Fitting a nanobody to a bacterial copper-binding protein

The surface covered here belongs to a copper-binding protein from Pseudomonadota, or possibly one domain of it. It is a patch of strands and their neighbouring loops, where alanine, valine and leucine mix with polar and charged residues. The structures were predicted by computer and the outcomes were judged from their modelled interfaces, so nothing was measured.

Target sequence: MPRTVIVATALALSLPIATTHAETSKATTARKADLADRVAGTYKGAVISDARGSSRDNVTITVTRVSANKVEIKSAYARIPTVTIPLEKAMDAILAARGPHVFLLDTVRSPDRLDLTIDDASWSGTRVSIHAPK

Starting nanobody: EVQLQASGGGLVQAGGSLRLSCAASRSVSSFRYSGWYRQAPGKQRELVASILSSGSTAYPDSVKGRFAISRDNAENTVYLQMNSLKPEDTAVYYCNTITRGLRFFWGQGTQVTVSS

Computed backbone of the complex, before any changes:
């Protein structure tokens, strides 16, 4: 896995040793937080409309960092499949700049509100927990 | 369905100005995000201006102070005013939007050519 902790200048540290998760994570140089770190978390919201015209309150979306500026979107709602979305920054917004998915978060006016569209299912919600940067 | 029609491109001398228009088939006041992007041959598409439903605008340093994005609700149009144009601004310019229904739409490109 070339990932869970990326970006290394491994200075005075001897190279990785077989260790517990906590020690391995702390022994590597903490990487700079990126766009995926800034938006990661659990969001509670609602499906506004899906591909069949349905709506549903109380739908939770989990946003998890999978690599630099890239997140996995997961939910239990059948018409929102698990997808990976690369993110771009447009100054005050974090968004997916290309289709087919919509990801939009306004970092200034509503930094905890997330708008998504995946497979024509549109969802909006508010972050209820923030993951620490990895 | 939202259709976006970008226009206003053309040939202009360095130092000149152009105003690009992105006419929308639905009210622009309902858009959550609108952006102008450009793509020069052999290069990746880059953002040059964005406007959020809050009215907040943003620009990269390469065009800040020269380009201005705005919305005109009466004309259902998003504009890009480009001043002090340089040859490196030569590109195909595209507009896009995320609607209130959270759908992503792109307009066709309009060519801007800045001669020295």
């Amino acid at each position: 896995m070339p990932r869970t902790v990326i970006v290394a200048t491994a200075l005075a540290l001897s190279l990785p040793i077989a260790t517990t998760h906590a020690e391995t994570s702390k022994a590597t140089t903490a990487r700079k937080a990126d766009l995926a770190d800034r938006v990661a978390g659990t969001y509670k919201g609602a499906v506004i409309s899906d591909a069949r015209g349905s709506s549903r309150d109380n739908v939770t979306i989990t946003v998890t960092r999978v690599s630099a500026n890239k997140v996995e979107i997961k939910s239990a709602y059948a018409r929102i499949p698990t997808v990976t979305i690369p993110l771009e920054k447009a100054m005050d917004a974090i968004l997916a700049a290309r289709g087919p998915h919509v990801f939009l978060l306004d970092t200034v006016r509503s930094p905890d509100r997330l708008d998504l569209t995946i497979d024509d299912a549109s969802w909006s919600g508010t972050r209820v927990s923030i993951h620490a940067p990895k | 369905e939202v259709q976006l029609q970008a226009s206003g491109g053309g040939l202009v001398q360095a130092g000149g100005s152009l105003r690009l228009s992105c006419a929308a088939s639905r009210s622009v006041s309902s858009f959550r995000y609108s952006g102008w992007y450009r793509q020069a041959p052999g290069k990746q598409r880059e953002l040059v201006a964005s406007i959020l439903s809050s009215g907040s605008t943003a620009y990269p340093d390469s065009v800040k102070g020269r380009f201005a994005i705005s919305r005109d609700n009466a004309e259902n149009t998003v504009y890009l005013q480009m001043n002090s144009l340089k040859p490196e601004d030569t590109a195909v310019y595209y507009c896009n939007t995320i609607t209130r229904g959270l759908r992503f739409f792109w307009g066709q490109g309009t060519q801007v050519t800045v001669s020295s």

Residues are numbered sequentially along each chain, with no antibody numbering scheme. A script chose the mutations, and each step was built on the current lead and compared with it. That was initially the starting nanobody, which could not be placed on the target with confidence.

Step 1. The binder changed L to F at position 52 in CDR2, along with G to V at 101, L to Y at 102 and F to G at 104 in CDR3. Predicted affinity was lower. Neither version had a reliable binding orientation, so no contact could explain the drop.

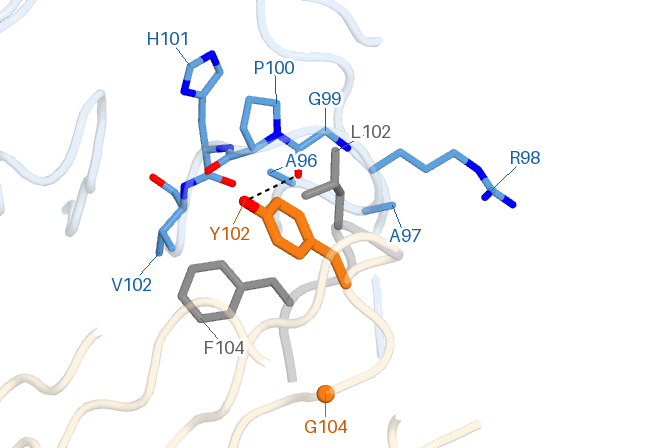
L to Y at 102 and F to G at 104 near target A97, R98 and V102, with the old binder laid onto the new pose, old side chains gray, new ones orange and target residues blue. Throughout, dashed lines are the polar contacts of just the one model drawn; the text goes by what most predictions agree on, which may be fewer bonds.

Step 2. R to W at position 32 in CDR1 and G to Q at 101 were predicted to weaken binding. A positive charge gave way to a bulky ring and a flexible glycine gained a side chain, but the binder's placement stayed uncertain.

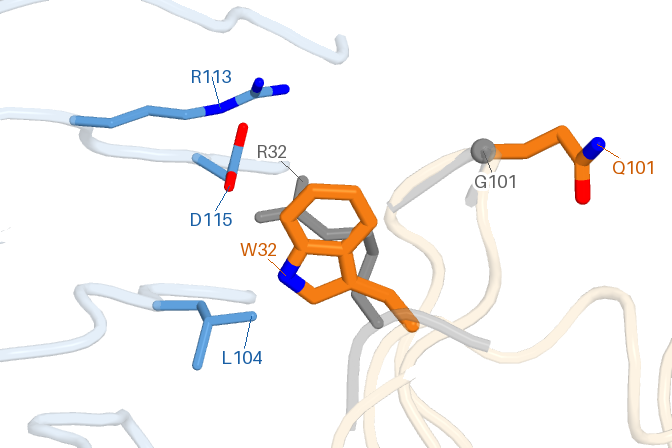
R to W at 32 and G to Q at 101, with target L104, R113 and D115.

Step 3. S to L at position 50 in CDR2 and R to M at 103 in CDR3 left predicted affinity about the same. Both added hydrophobic character without settling the binder on the target, and neither was kept.

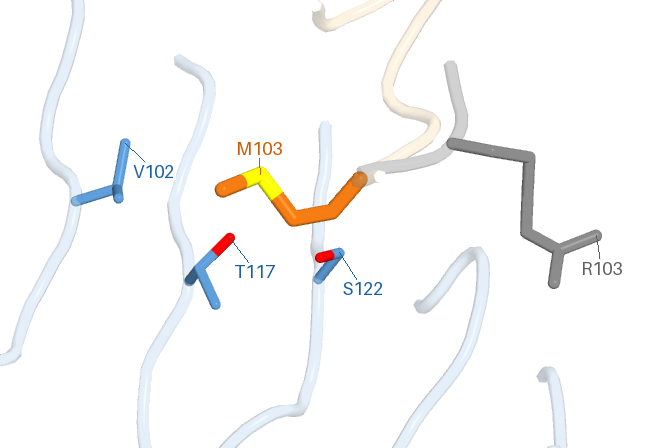
R to M at 103 with target V102, T117 and S122, the old binder laid onto the new pose.

Step 4. With Y to I at position 33 in CDR1 and L to Q at 52, predicted affinity decreased. One site lost an aromatic ring and the other became polar, though the model was too unsure to say which mattered.

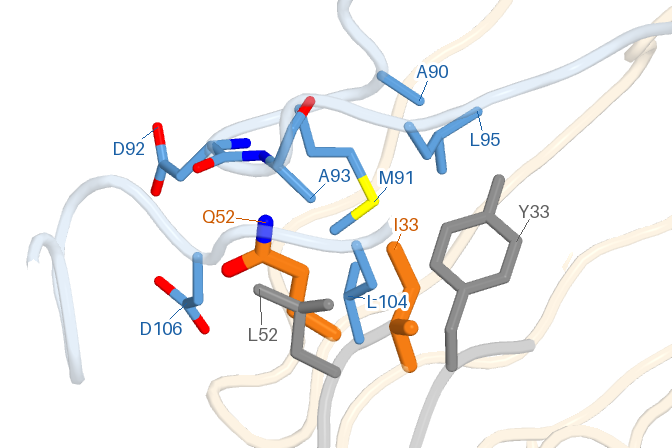
Y to I at 33 and L to Q at 52, with target A90, D92, L95, L104 and D106.

Step 5. R to W at position 32, now paired with G to N at 101, was predicted to be harmful. Shortening the amide side chain of step 2 still gave no dependable picture of the interface.

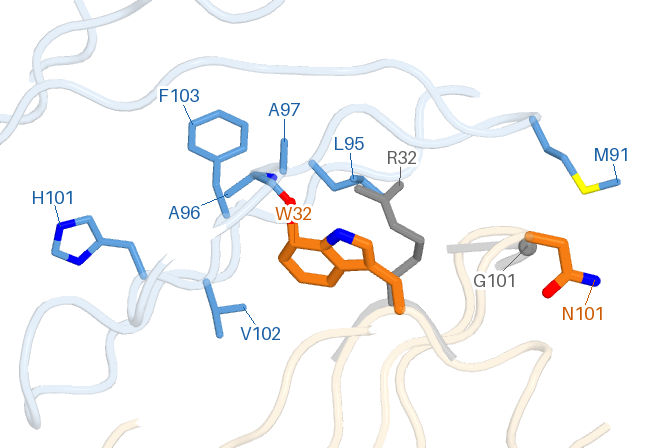
R to W at 32 and G to N at 101 with target L95, A97 and V102, the old binder laid onto the new pose.

Step 6. L to Y at position 52, L to D at 102 and R to F at 103 lowered predicted affinity. CDR3 lost a positive charge and gained a negative one, with no trustworthy contacts to interpret.

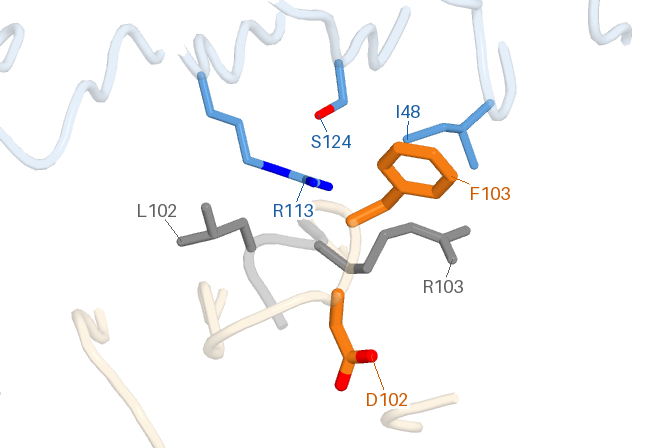
L to D at 102 and R to F at 103 with target I48, R113 and S124, the old binder laid onto the new pose.

Step 7. Y to N at position 33, together with I to L at 98 and L to E at 102 in CDR3, was predicted to weaken binding. Two largely hydrophobic side chains became polar, and the binding site remained unresolved.

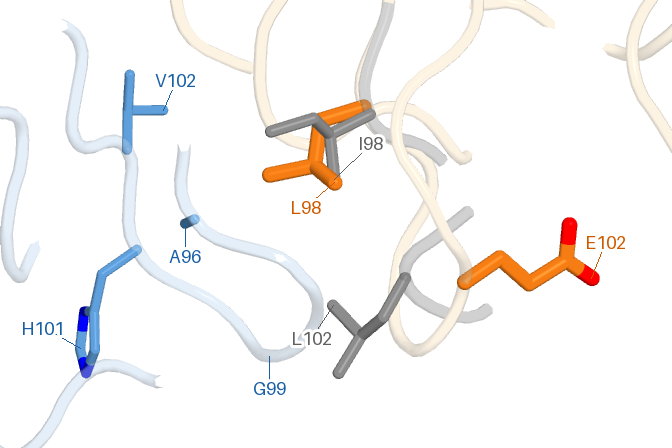
I to L at 98 and L to E at 102 with target A96, H101 and V102, the old binder laid onto the new pose.

Step 8. After Y to L at position 33, S to I at 50 and L to F at 52, predicted affinity was lower. All three new residues were hydrophobic, yet they did not produce a well-defined complex.

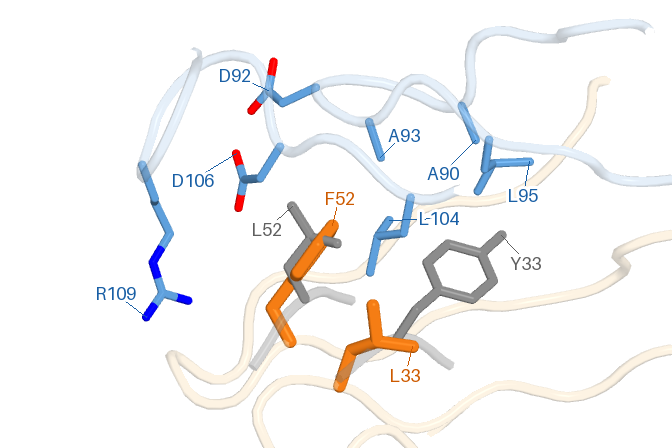
Y to L at 33 and L to F at 52, with target A90, D92, L95, L104 and D106.

Step 9. A to L at position 58 in CDR2, plus N to Y at 96 and R to D at 103 in CDR3, was predicted to be harmful. The added bulk and reversed charge left the orientation in doubt, and the starting nanobody remained the current lead.

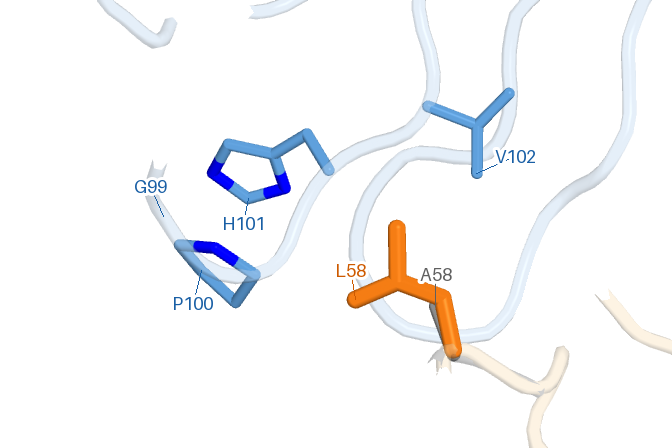
A to L at 58 with target P100, H101 and V102, the old binder laid onto the new pose.

Step 10. R to K at position 32, A to G at 58, G to S at 101 and L to I at 102 greatly increased predicted affinity. The binder now had a well-defined place on the target. Its K32 lay against target L104 and formed a salt bridge with D115, a good match for lysine's hydrocarbon stem and charged tip. Binder I102 nestled against target V102, D115, L116 and S122, while its backbone hydrogen-bonded to T117. Binder S101 added a backbone hydrogen bond to target S122, and G58 just grazed target M91. Isoleucine and other side chains that branch near the backbone favor an extended chain, which may have helped CDR3 lie against the target's strands. No single mutation could be credited, and all four went into the current lead.

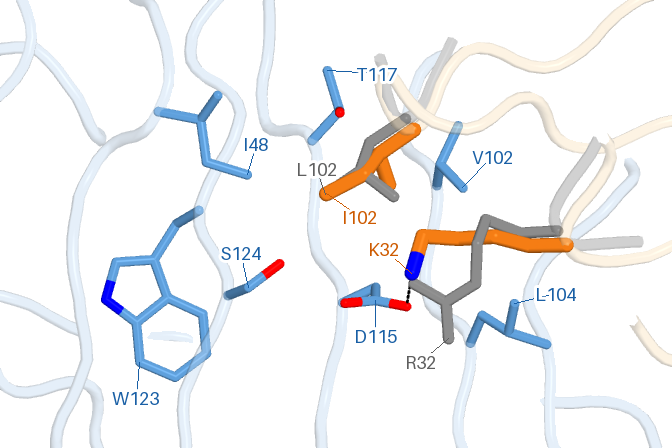
R to K at 32 and L to I at 102, with target V102, L104, D115 and T117.

Step 11. L to Y at position 52 and Y to A at 59, both in CDR2, were predicted to weaken binding sharply. The leucine had rested against target D92 and D106, whereas tyrosine kept only D106. Binder S56 lost its hydrogen bond to target D92, and binder Y33 came away from target A90 and L104. Position 59 only brushed target M91 before and after. The larger ring at 52 may have pushed this side of the interface apart, although losing the ring at 59 could also have contributed.

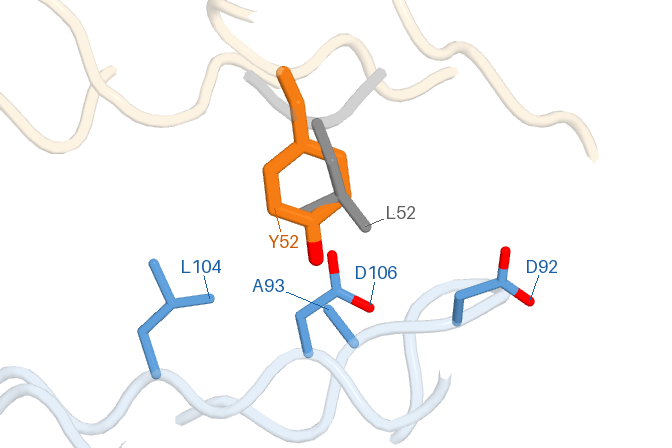
L to Y at 52, with target D92, A93, L104 and D106.

Step 12. V to I at position 28 in CDR1 and F to S at 104 raised predicted affinity. Position 28 had no lasting target contact in either form. The phenylalanine had leaned on target A97 and V102, while serine gave up V102, stayed against A97 and hydrogen-bonded to its backbone. Binder I98 also gained contact with target A97, and framework W106 with target R98. A small polar side chain plausibly let its neighbours come closer, though it was not tested alone. Both mutations joined the current lead.

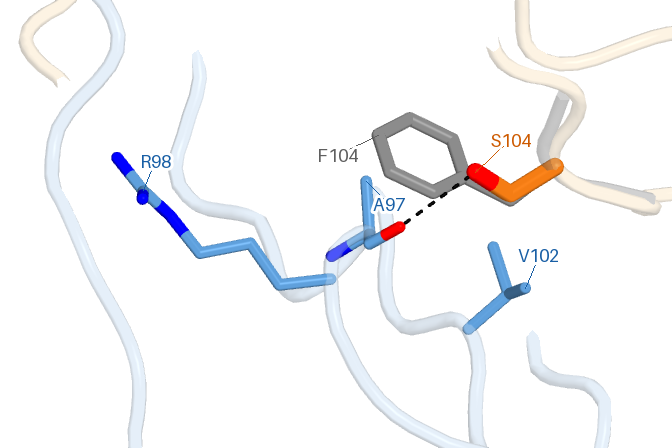
F to S at 104, with target A97, R98 and V102.

Step 13. With Y to V at position 33, Y to K at 59 and N to P at 96, predicted affinity fell steeply. Binder Y33 had spanned target A90, L95 and L104, but valine reached only L104, and the adjacent binder K32 stopped packing against target D115. Proline lost the asparagine's faint touch on target A97, and lysine at 59 made fuller contact with target M91. Uncovering the hydrophobic patch beneath Y33 was a likely cost, and proline may also have strained the base of CDR3.

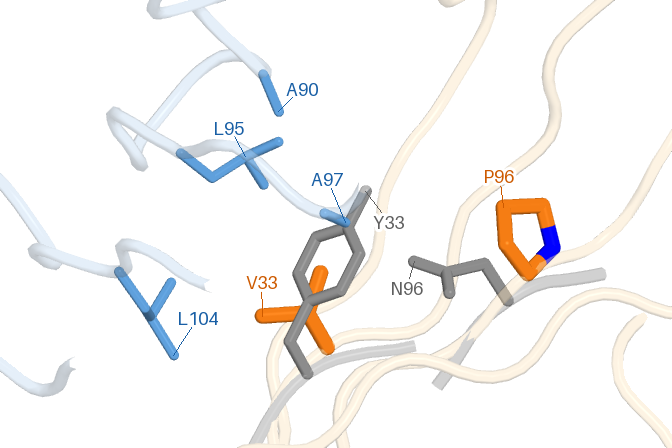
Y to V at 33 and N to P at 96, with target A90, L95, A97 and L104.

Step 14. S to T at position 34 in CDR1, with S to G at 53 and T to I at 57 in CDR2, was predicted to be helpful. None of these positions touched the target consistently before or after, so the contacts did not explain the gain. An effect on loop shape was possible. All three were carried into the current lead.

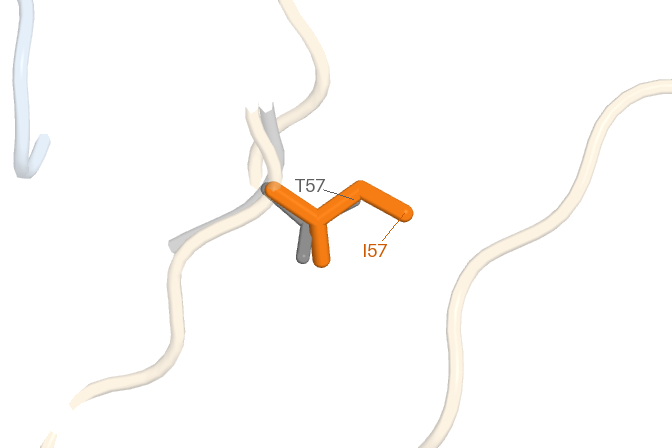
T to I at 57, with no target residue close enough to be drawn.

Step 15. Y to E at position 59 and N to Q at 96 decreased predicted affinity. Old and new side chains alike merely skimmed the target, at M91 and A97 respectively. Binder W106, however, lost a hydrogen bond to the backbone of target A97, which suggested an indirect disturbance at that edge of the site.

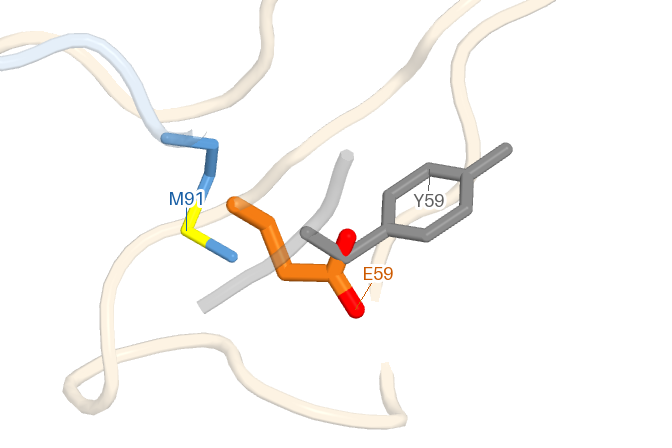
Y to E at 59, with target M91.

Step 16. K to R at position 32, I to T at 57 and I to L at 102 restored three starting residues, and predicted affinity was much lower. Arginine kept the salt bridge to target D115 and the contact with L104, but no longer packed against D115. Leucine kept its contact with target D115 and the backbone bond to T117, but lost target V102 and L116. Threonine at 57 just reached target M91. Elsewhere, binder L52 left target D106, and binder R103 lost its hydrogen bond to the backbone of target D119. The mutations at 32 and 102 preserved charge and hydrophobicity, so side-chain shape probably mattered, though the blame could not be divided among the three.

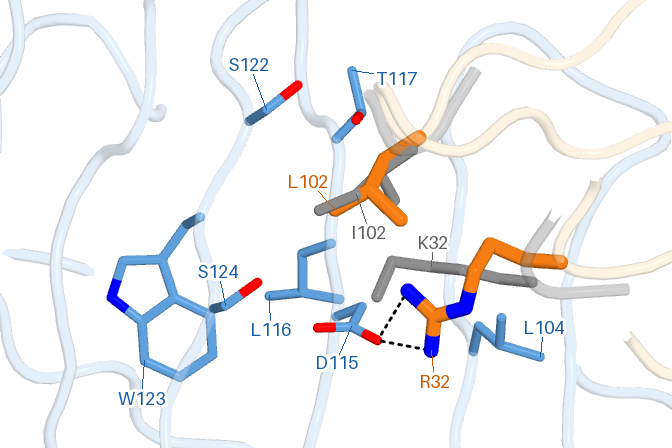
K to R at 32 and I to L at 102, with target L104, D115, L116 and T117.

Step 17. S to W at position 50, G to W at 58 and N to Y at 96 were predicted to be very harmful. Three residues that had hardly met the target now pressed against it: W50 on target A90, A93 and L95, W58 on A90 and A97, and Y96 on V102, with a hydrogen bond to T117. The whole binder shifted. Its L47, I102 and R103 picked up target A97, S124 and I48 respectively, but its K32 lost target L104 and its Y33 lost target A90 and L95. The large rings apparently made their contacts by displacing a better arrangement.

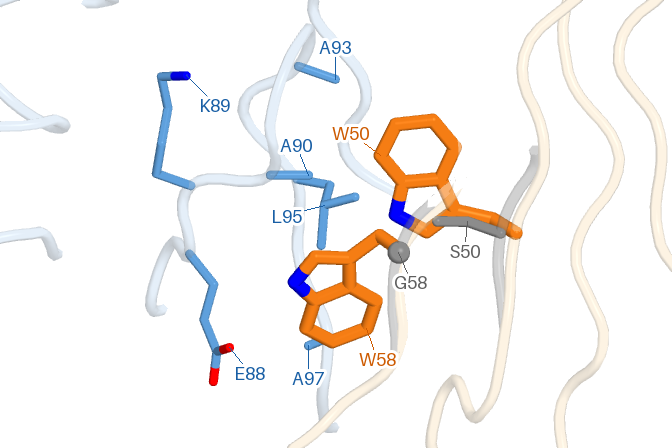
S to W at 50 and G to W at 58 with target A90, A93, L95 and A97, the old binder laid onto the new pose.

Step 18. Y to F at position 33 and I to V at 102 were predicted to weaken binding. Valine retained isoleucine's contacts with target V102, D115, L116 and T117, whereas phenylalanine held on to target L95 but lost A90 and L104. Binder K32 also left target L104. Binder R103 gained a hydrogen bond to target S122, and framework R45 moved off the like-charged target R98. The pattern pointed toward the missing tyrosine hydroxyl, without ruling out a cost from the smaller valine.

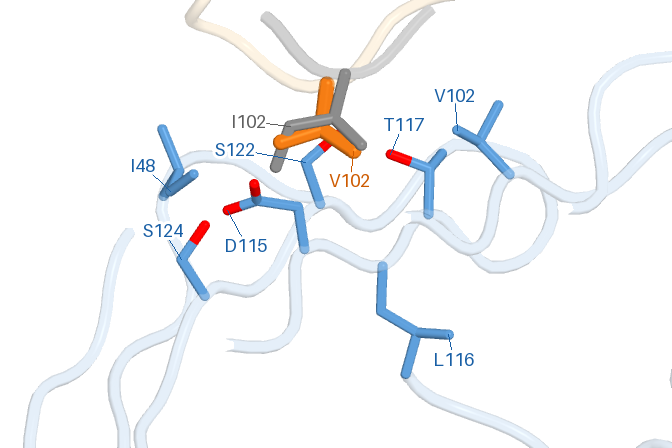
I to V at 102, with target V102, D115, L116 and T117.

The best design overall came from step 14 and carried the mutations of steps 10, 12 and 14. Its interface was modelled with confidence, and its predicted affinity was far higher than that of the start.

Final nanobody: EVQLQASGGGLVQAGGSLRLSCAASRSISSFKYTGWYRQAPGKQRELVASILGSGSIGYPDSVKGRFAISRDNAENTVYLQMNSLKPEDTAVYYCNTITRSIRSFWGQGTQVTVSS

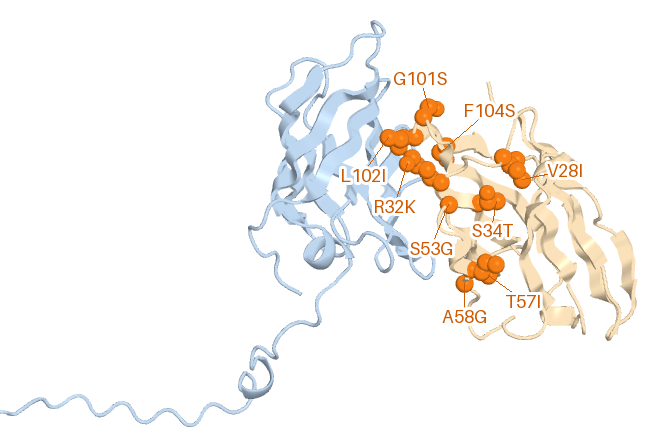
The whole final complex, with the target pale blue, the binder pale orange and side chains that differ from the start as orange spheres.

The predictions favored a binder that covered the target's hydrophobic strand residues and met the aspartates around them. In CDR1, that meant lysine at 32, against target L104 and D115, and tyrosine at 33, across target A90, L95 and L104. In CDR3, it meant isoleucines at 98 and 102 on either side of target V102's contact area, backbone hydrogen bonds from 101 and 102 to target S122 and T117, arginine at 103 for a salt bridge to target D120, and a small hydrogen-bonding residue at 104 beside target A97. In CDR2, leucine at 52 fitted against target D92, A93 and D106, while serines at 54 and 56 met target R109 and D92. The framework contributed too, with L47 on target A90 and M91, and W106 on target A97 and R98.

The predictions disfavored large rings at binder positions 50, 52, 58 and 96, replacements for the tyrosines at 33 and 59, and even close substitutes at 32 and 102. Since mutations always came in groups, these preferences were inferences from combinations. Taken together, they favored a close fit over added bulk.